# Side-chain substitutions in a minibinder against a Paracoccus tail fiber assembly protein

The target is a tail fiber assembly protein from Paracoccus.

Target sequence: MKYFAVYDKTTGEVLRSGVCSDPKDQILYLTEGAVEGMADPGEAYVKDGQIKPFPGPRPWDGASWNLDLEKWDDPTVEEWEAIEESESIIAWALARAKRDELLDQSDKYMVADFPITPERRQLWADYRAALRDLETIMADPASPAWPEEPSK

Starting minibinder: GRPKRVSAVFDPRRGLTVDINFEPDELGPEDADLRYSARVVRIAAERLRRRGLSTNRDFARIAEEVMEELR

Here is the predicted structure of the unmutated complex.
């Protein structure tokens, strides 16, 4: 049994990998090559018959590996705009998830018999109101400025 | 006849695919390595899936565990 990697001959990117009797049996298309060795898709590429690690993760979904320069191609303007939009969506999703967690953690201060002063309860209520208004008060979810938690 | 083969292949879109193109009763004494390899691959693949793992590196680790157990 041999470890193998099938790669795209133009980009060198590993397409699939595993164990088999003969690595050449794993080639499906004329655009593919096979090499003996341990590699996983997304972690390695093949150049001149050698498995090499990427210098880092794929920088964005759909990035192309430049085999000659051994680096990721820069995105086009259109790709850059799509990347920024996707990053904004993700950043807001993460910010909303944290807001929901902070609201959950502060629920106890709103219970009628929790032992705090009415003044401190109001501070927690104001904090929670700011969290609920997150999209109005937060300028950049990638660099968030969270409302200050009341003193404990 | 036809070439006998054993493979376990990790494809990001398909996950793990095991391909064994023979039945145990098609193997003779000369195929002892294939019989052993098929047994290791089947057990390791089942364990990989049960553990929710999906990399060639994890498969290699599990296959080593199986080979030790079969000694």
């Amino acid at each position: 049994m041999k470890y193998f990697a099938v790669y795209d001959k133009t980009t060198g990117e590993v397409l699939r990998s595993g164990v088999c009797s003969d690595p050449k049996d794993q080639i499906l298309y004329l655009t593919e090559g096979a090499v003996e060795g341990m590699a996983d898709p997304g972690e390695a590429y093949v150049k001149d018959g050698q498995i090499k690690p990427f210098p880092g993760p794929r920088p964005w979904d759909g990035a192309s590996w430049n085999l000659d320069l051994e680096k990721w191609d820069d995105p086009t303007v259109e790709e850059w705009e799509a990347i920024e939009e996707s990053e904004s969506i993700i950043a807001w999703a993460l910010a909303r998830a944290k807001r929901d967690e902070l609201l959950d953690q502060s629920d106890k201060y709103m219970v009628a018999d929790f032992p705090i002063t009415p003044e401190r309860r109001q501070l927690w209520a104001d904090y929670r109101a700011a969290l609920r208004d997150l999209e109005t008060i937060m300028a950049d979810p990638a660099s968030p400025a969270w409302p200050e938690e009341p003193s404990k | 006849g036809r070439p006998k083969r054993v493979s376990a292949v990790f494809d990001p879109r398909r996950g793990l695919t095991v391909d064994i193109n023979f039945e145990p009763d098609e193997l003779g004494p000369e195929d002892a390595d294939l019989r052993y390899s098929a047994r290791v691959v089947r057990i390791a693949a089942e364990r990989l899936r049960r553990r929710g793992l999906s990399t060639n590196r994890d498969f290699a680790r599990i296959a080593e565990e199986v080979m030790e157990e079969l000694r």

Every structure here is a prediction, and every binding outcome is inferred from those predictions rather than measured.

## The binder's N-terminal loop and first strand

Round 1 makes two substitutions in the binder, proline 3 to arginine and alanine 60 to leucine, which together are predicted to improve binding. Pro3, in the N-terminal loop, has no lasting contact with the target, whereas Arg3 forms salt bridges with the target's Asp22 and Asp25. On the second helix, Leu60 rests against target Tyr3 as alanine did, but offers more nonpolar surface. Elsewhere, binder Asn56 gains a hydrogen bond to target Asp40, while binder Val6 loses contact with target Met1, and binder Phe10 with the side of target Ser17 and Gly18.

Both substitutions suit their surroundings, although their contributions cannot be separated here. They are carried into the template, the best design so far, on which each new round is built and against which it is compared.

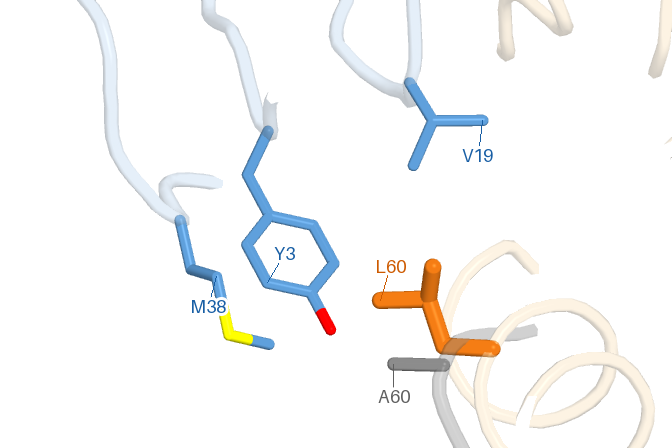
Binder alanine 60 to leucine is shown with target Tyr3, Val19 and Met38, with the old side chain in gray, the new one in orange and target residues in blue. Throughout, dashed lines are the polar contacts of just the one model drawn; the text goes by what most predictions agree on, which may be fewer bonds.

Round 2 changes serine 7 to alanine, and the substitution is predicted to impair binding severely. Ser7 lies against target Cys20, within the binder strand that pairs with a strand of the target. With alanine, the binder can no longer be placed reliably, so there are no new contacts to interpret. Only a hydroxyl has been removed, which suggests that a polar group matters here, though the serine's contact does not show why. The template keeps Ser7.

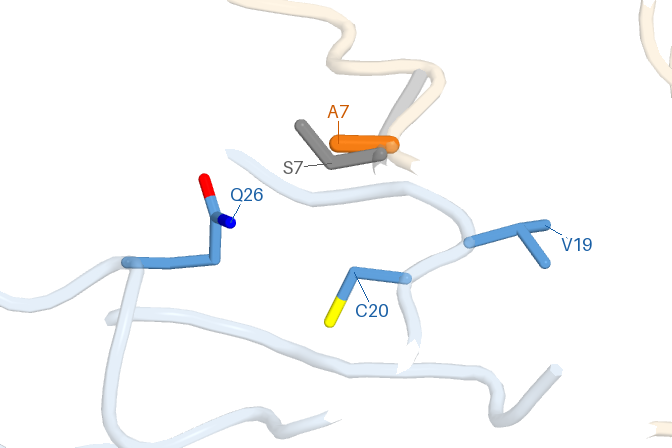
Binder serine 7 to alanine is shown with target Val19, Cys20 and Gln26.

In round 3, serine 7 to aspartate is predicted to leave binding about the same. Asp7 preserves the contact with target Cys20 and adds hydrogen bonds to the target's Gln26 and the backbone of its Ser21. It also brings a negative charge close to target Asp25, and that repulsion may cancel the benefit. The result fits a preference for a small polar residue, and serine stays.

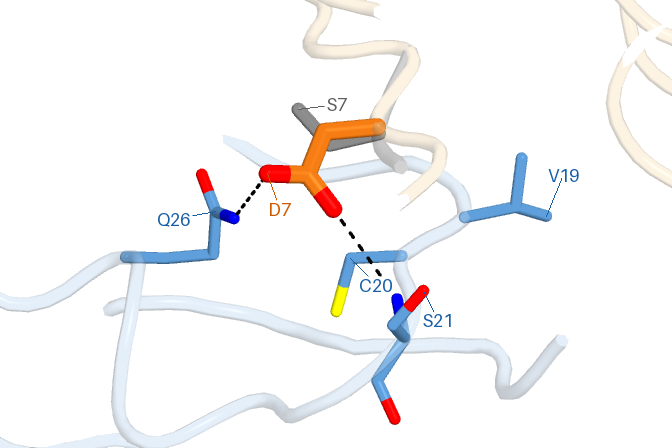
Binder serine 7 to aspartate is shown with target Val19, Cys20, Ser21 and Gln26.

Valine 9 to isoleucine, in round 4, is predicted to impair binding greatly. Val9, further along the same strand, sits against the target's Phe4 and Arg16. Isoleucine retains both neighbors and also reaches target Gln26, so no lost contact explains the result. One possibility is that valine already fills the space and the extra carbon strains the fit between the strands. Valine is retained.

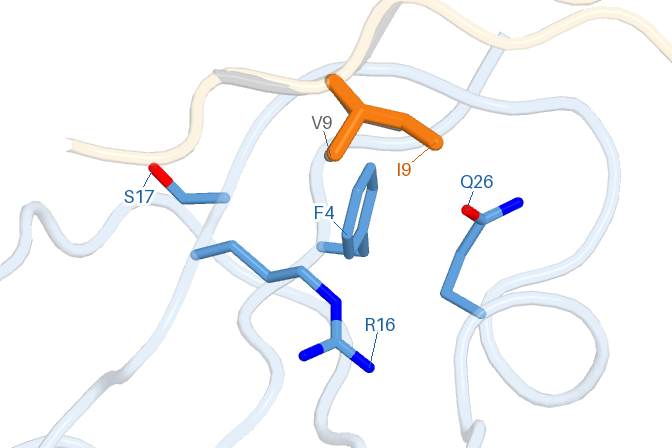
Binder valine 9 to isoleucine is shown with target Phe4, Arg16, Ser17 and Gln26.

Round 5 replaces arginine 3 with tryptophan and is predicted to impair binding. The salt bridges to target Asp22 and Asp25 disappear, and the indole ring finds no stable contact in their place. A bulky, largely nonpolar side chain has little to offer two carboxylates, which probably accounts for the loss. Arg3 remains in the template.

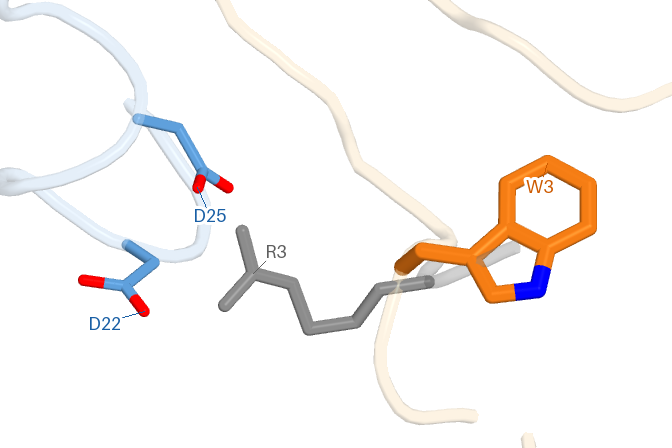
Binder arginine 3 to tryptophan is shown with target Asp22 and Asp25.

## The two helices and the acidic patch

In round 6, changing asparagine 56 to leucine is predicted to improve binding. Asn56, on the binder's second helix, hydrogen-bonds to target Asp40. Leucine gives up that bond and settles against the target's Ser17 and Met38, while neighboring binder Arg57 loses its salt bridge to target Glu43. Nonpolar contact with the methionine appears to be worth more than these polar interactions, perhaps because water competes readily for hydrogen bonds and charges at a protein surface. Leu56 joins the template.

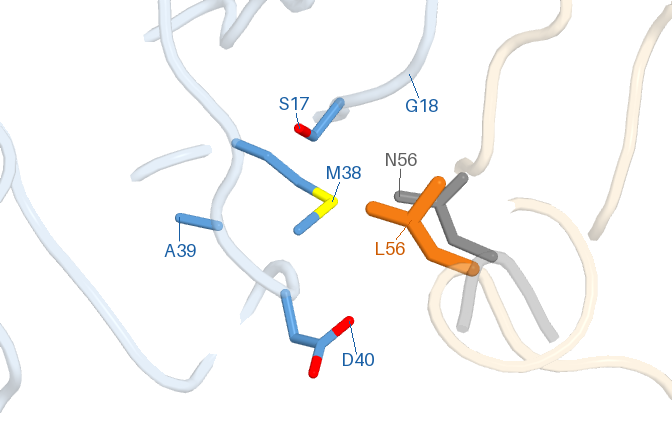
Binder asparagine 56 to leucine is shown with target Ser17, Gly18, Met38, Ala39 and Asp40.

Round 7 tests arginine 3 to tyrosine, with essentially no change in predicted binding. The salt bridges to target Asp22 and Asp25 are lost, but tyrosine lies against Asp25 and hydrogen-bonds to it. Set beside tryptophan, this suggests that the loop position needs a polar interaction with the acidic patch, and that a well-placed hydroxyl can stand in for a positive charge. The template keeps arginine.

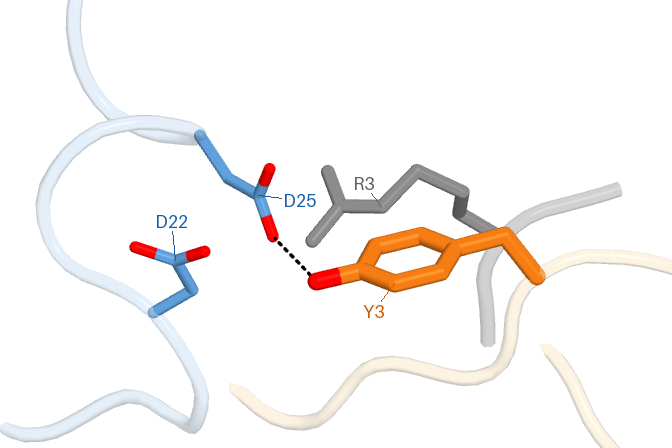
Binder arginine 3 to tyrosine is shown with target Asp22 and Asp25.

Phenylalanine 59 to tryptophan, the substitution of round 8, is predicted to impair binding. Both rings reach from the second helix to target Val19. With tryptophan, however, binder Leu56 loses its contact with target Ser17, while binder Asp11 gains one with target Arg16. The larger ring finds no new partner and may push the helix slightly out of its preferred position. Phe59 is kept.

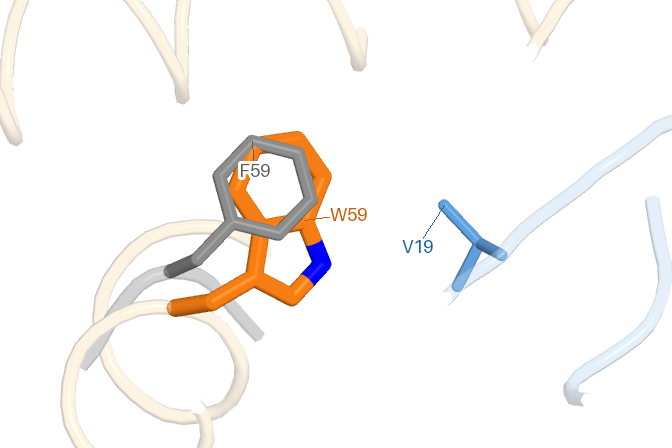
Binder phenylalanine 59 to tryptophan is shown with target Val19.

Round 9 changes serine 37 to phenylalanine, and predicted binding stays about level. Ser37, on the first helix, touches only target Met1, whereas the ring extends to the target's Val19, Cys20 and Ser21 as well. Binder Met67 also comes into contact with target Met1 as binder Val41 loses it. The wider footprint brings no evident gain, possibly because accommodating the ring costs as much as it returns, and the substitution is set aside.

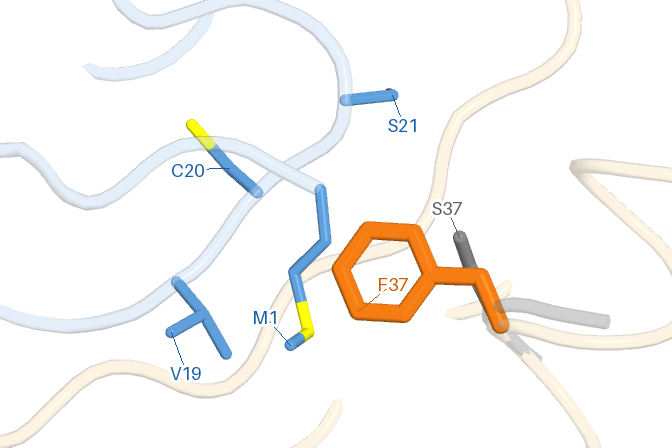
Binder serine 37 to phenylalanine is shown with target Met1, Val19, Cys20 and Ser21.

In round 10, serine 37 to threonine is predicted to improve binding. Thr37 keeps the contact with target Met1 and adds a hydrogen bond to its backbone. Binder Asp33 now bonds to that backbone too, and binder Leu56 gains contact with target Asp40. Binder Met67 again replaces Val41 beside Met1, but phenylalanine produces the same exchange without benefit, so the hydrogen bonds are the likelier explanation. Threonine's methyl group may hold its hydroxyl in a useful orientation that serine adopts less readily. Thr37 is carried forward.

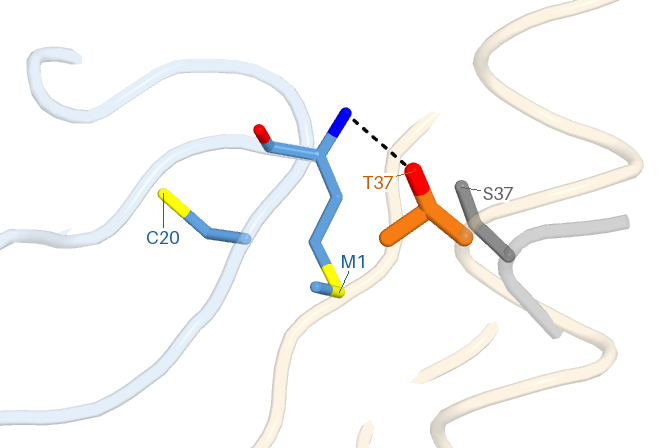
Binder serine 37 to threonine is shown with target Met1 and Cys20.

## The binder's strands and flanking positions

Round 11 substitutes leucine 16 with isoleucine and is predicted to have little effect on binding. The position lies on the binder's second strand, and neither side chain makes a persistent contact with the target. A conservative exchange away from the interface would be expected to matter little, and the template is unchanged.

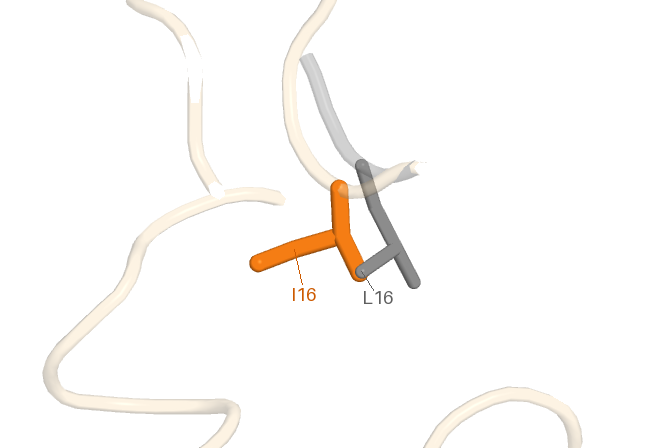
Binder leucine 16 to isoleucine is shown, with no target residue near enough to be drawn.

Round 12 combines alanine 8 to methionine with leucine 60 to aspartate, and the pair is predicted neither to improve nor to impair binding appreciably. In the first strand, Met8 preserves alanine's backbone hydrogen bond with target Val19 and adds side-chain contact with it. Leu60 lies against the target's Tyr3 and Met38 in this template, while Asp60 stays beside Met38 and hydrogen-bonds to Tyr3.

The surroundings shift as well. Binder Leu56 moves from the target's Ser17 and Asp40 toward its Tyr3 and Gly18, binder Asp11 meets target Arg16, and binder Val40 leaves target Met1. The substitutions could each be neutral or could offset one another. Neither is adopted.

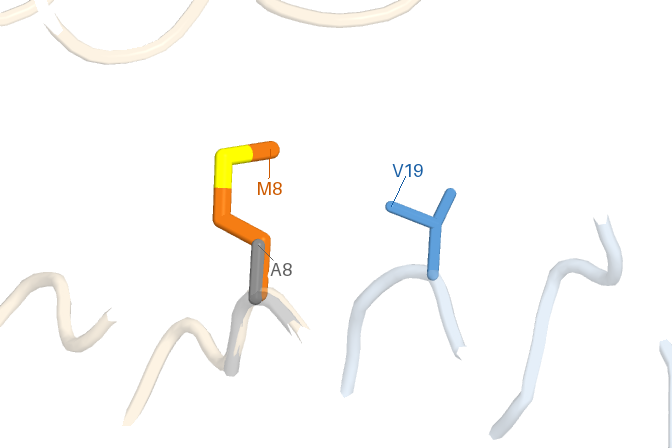
Binder alanine 8 to methionine is shown with target Val19.

With arginine 3 to lysine in round 13, predicted binding is much as before. Lysine forms the same salt bridges with target Asp22 and Asp25 and also rests against both residues. The acidic patch therefore seems to accept either positive group, without needing the particular geometry of arginine. Arg3 stays.

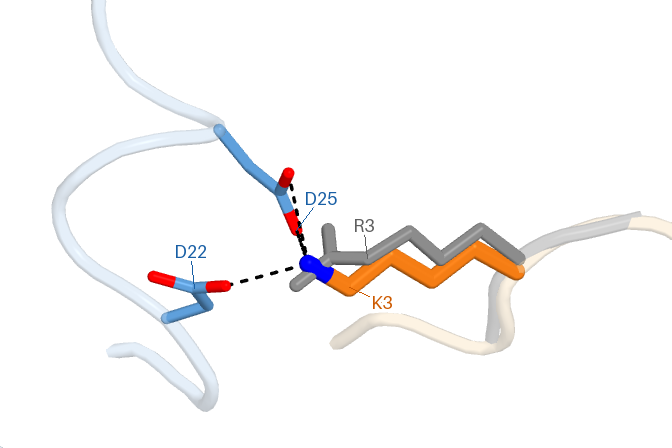
Binder arginine 3 to lysine is shown with target Asp22 and Asp25.

## Contacts around target Met1 and Val19

Round 14 pairs valine 40 to glycine with phenylalanine 59 to isoleucine, and these are predicted to impair binding sharply. Val40, on the first helix, touches target Met1, and Phe59 covers target Val19. Neither replacement maintains a contact with the target. Binder Asp33 also loses its hydrogen bond to the Met1 backbone, and new interactions of binder Asp11 with target Arg16 and binder Glu64 with target Tyr3 evidently do not compensate.

Removing nonpolar contact from both helices is a plausible cause, and glycine may also destabilize the first helix. The loss cannot be assigned to either substitution alone, and both are discarded.

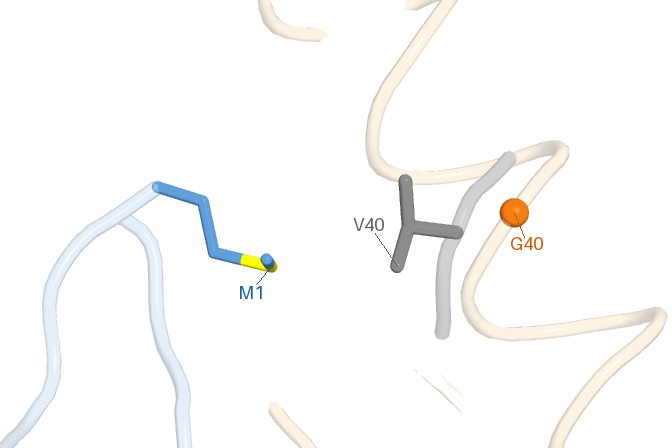
Binder valine 40 to glycine is shown with target Met1.

In round 15, aspartate 33 to glutamate and phenylalanine 59 to histidine are together predicted to impair binding. Glu33, on the first helix, still hydrogen-bonds to the backbone of target Met1, whereas the smaller, more polar His59 only grazes target Val19. The contacts point toward position 59, although a cost from the longer, more flexible glutamate cannot be excluded. The template retains both original residues.

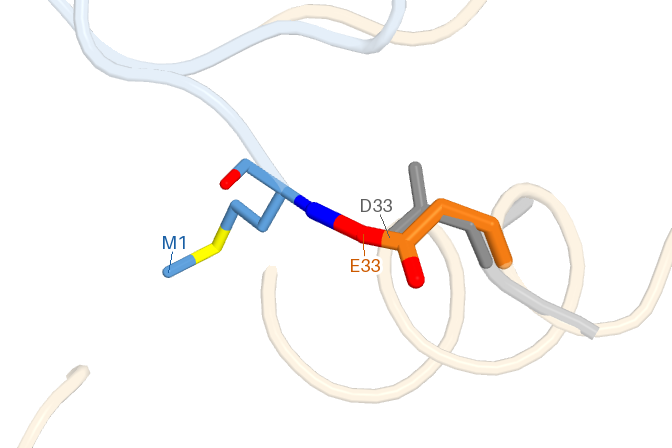
Binder aspartate 33 to glutamate is shown with target Met1.

Round 16 changes aspartate 33 to glycine on its own, which is predicted to impair binding. The hydrogen bond to the backbone of target Met1 vanishes, and nothing replaces it. This supports a role for the carboxylate in holding the start of the target chain, though glycine's poor helix propensity could contribute too. Asp33 is kept.

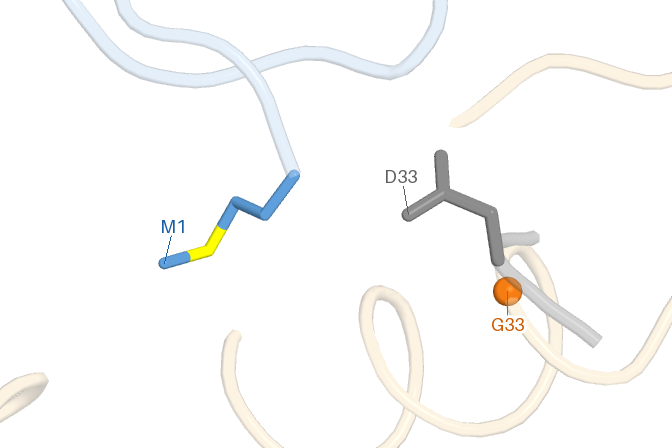
Binder aspartate 33 to glycine is shown with target Met1.

Alanine 8 to isoleucine, in round 17, is predicted to impair binding substantially. The position's own backbone hydrogen bond with target Val19 survives, but binder Val6 loses its hydrogen bonds to target Ser21, and binder Asp33 its bond to target Met1. New contacts form between binder Val6, Asp11 and Leu56 and the target's Met1, Arg16 and Gly18, respectively, yet seem a poor exchange.

Since methionine is tolerated here, at least alongside Asp60, size alone is an unlikely explanation. Isoleucine branches close to the backbone and may pry open one end of the strand pairing, where a flexible methionine can bend aside. Ala8 remains.

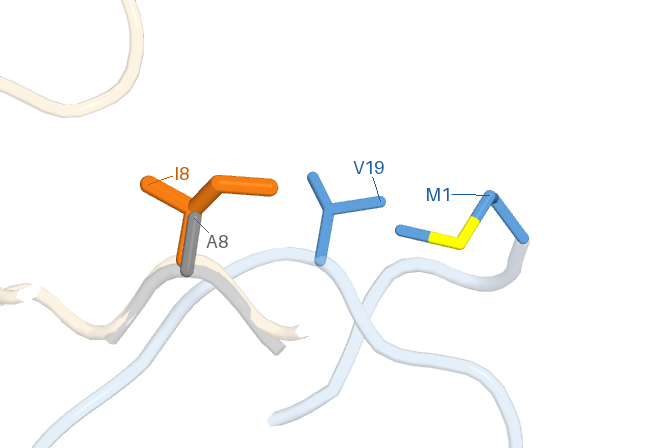
Binder alanine 8 to isoleucine is shown with target Met1 and Val19.

## The assembled interface

The best design overall is the template from round 10, which carries Arg3, Thr37, Leu56 and Leu60. It is predicted to bind far better than the starting minibinder, and its interface is modelled with confidence.

Final sequence: GRRKRVSAVFDPRRGLTVDINFEPDELGPEDADLRYTARVVRIAAERLRRRGLSTLRDFLRIAEEVMEELR

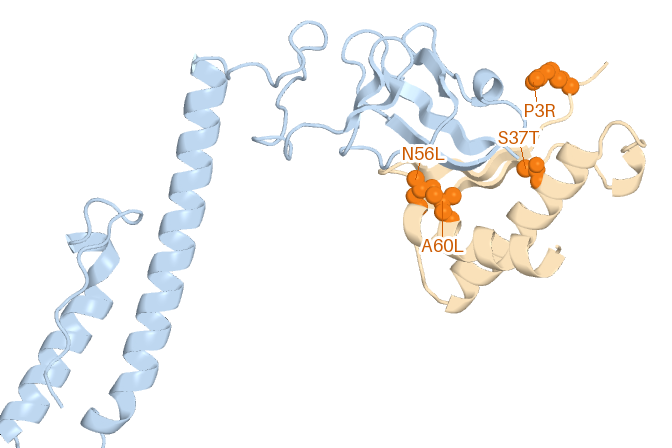
The whole final complex is shown with the target in pale blue, the binder in pale orange and the side chains that differ from the start as orange spheres.

At the center of this interface, the predictions favor an undisturbed strand pairing, with binder Val6, Ala8 and Phe10 bonding through their backbones to target Ser21, Val19 and Ser17. They favor a small polar residue at binder position 7, alanine at 8 and valine at 9. Alanine at 7 and isoleucine at 8 or 9 are the changes to avoid, however conservative they look.

Around target Met1, the predictions favor hydrogen bonds to the backbone from binder Asp33 and Thr37, with Val40 and Met67 alongside. On the second helix, they favor leucine at 56 against target Met38 and phenylalanine at 59 against target Val19. Leu60 fits beside target Tyr3, though it is never tested alone. Every design that replaces Phe59 or puts glycine in the first helix is predicted to bind less well.

At the edges, the target's acids call for polar partners. Binder Arg57 pairs with target Asp40 and Glu43 in the final model. Opposite target Asp22 and Asp25, the predictions favor arginine, lysine or a hydrogen-bonding tyrosine at binder position 3, and disfavor tryptophan. Throughout, they favor side chains that match the local space and chemistry over those that merely touch more of the target.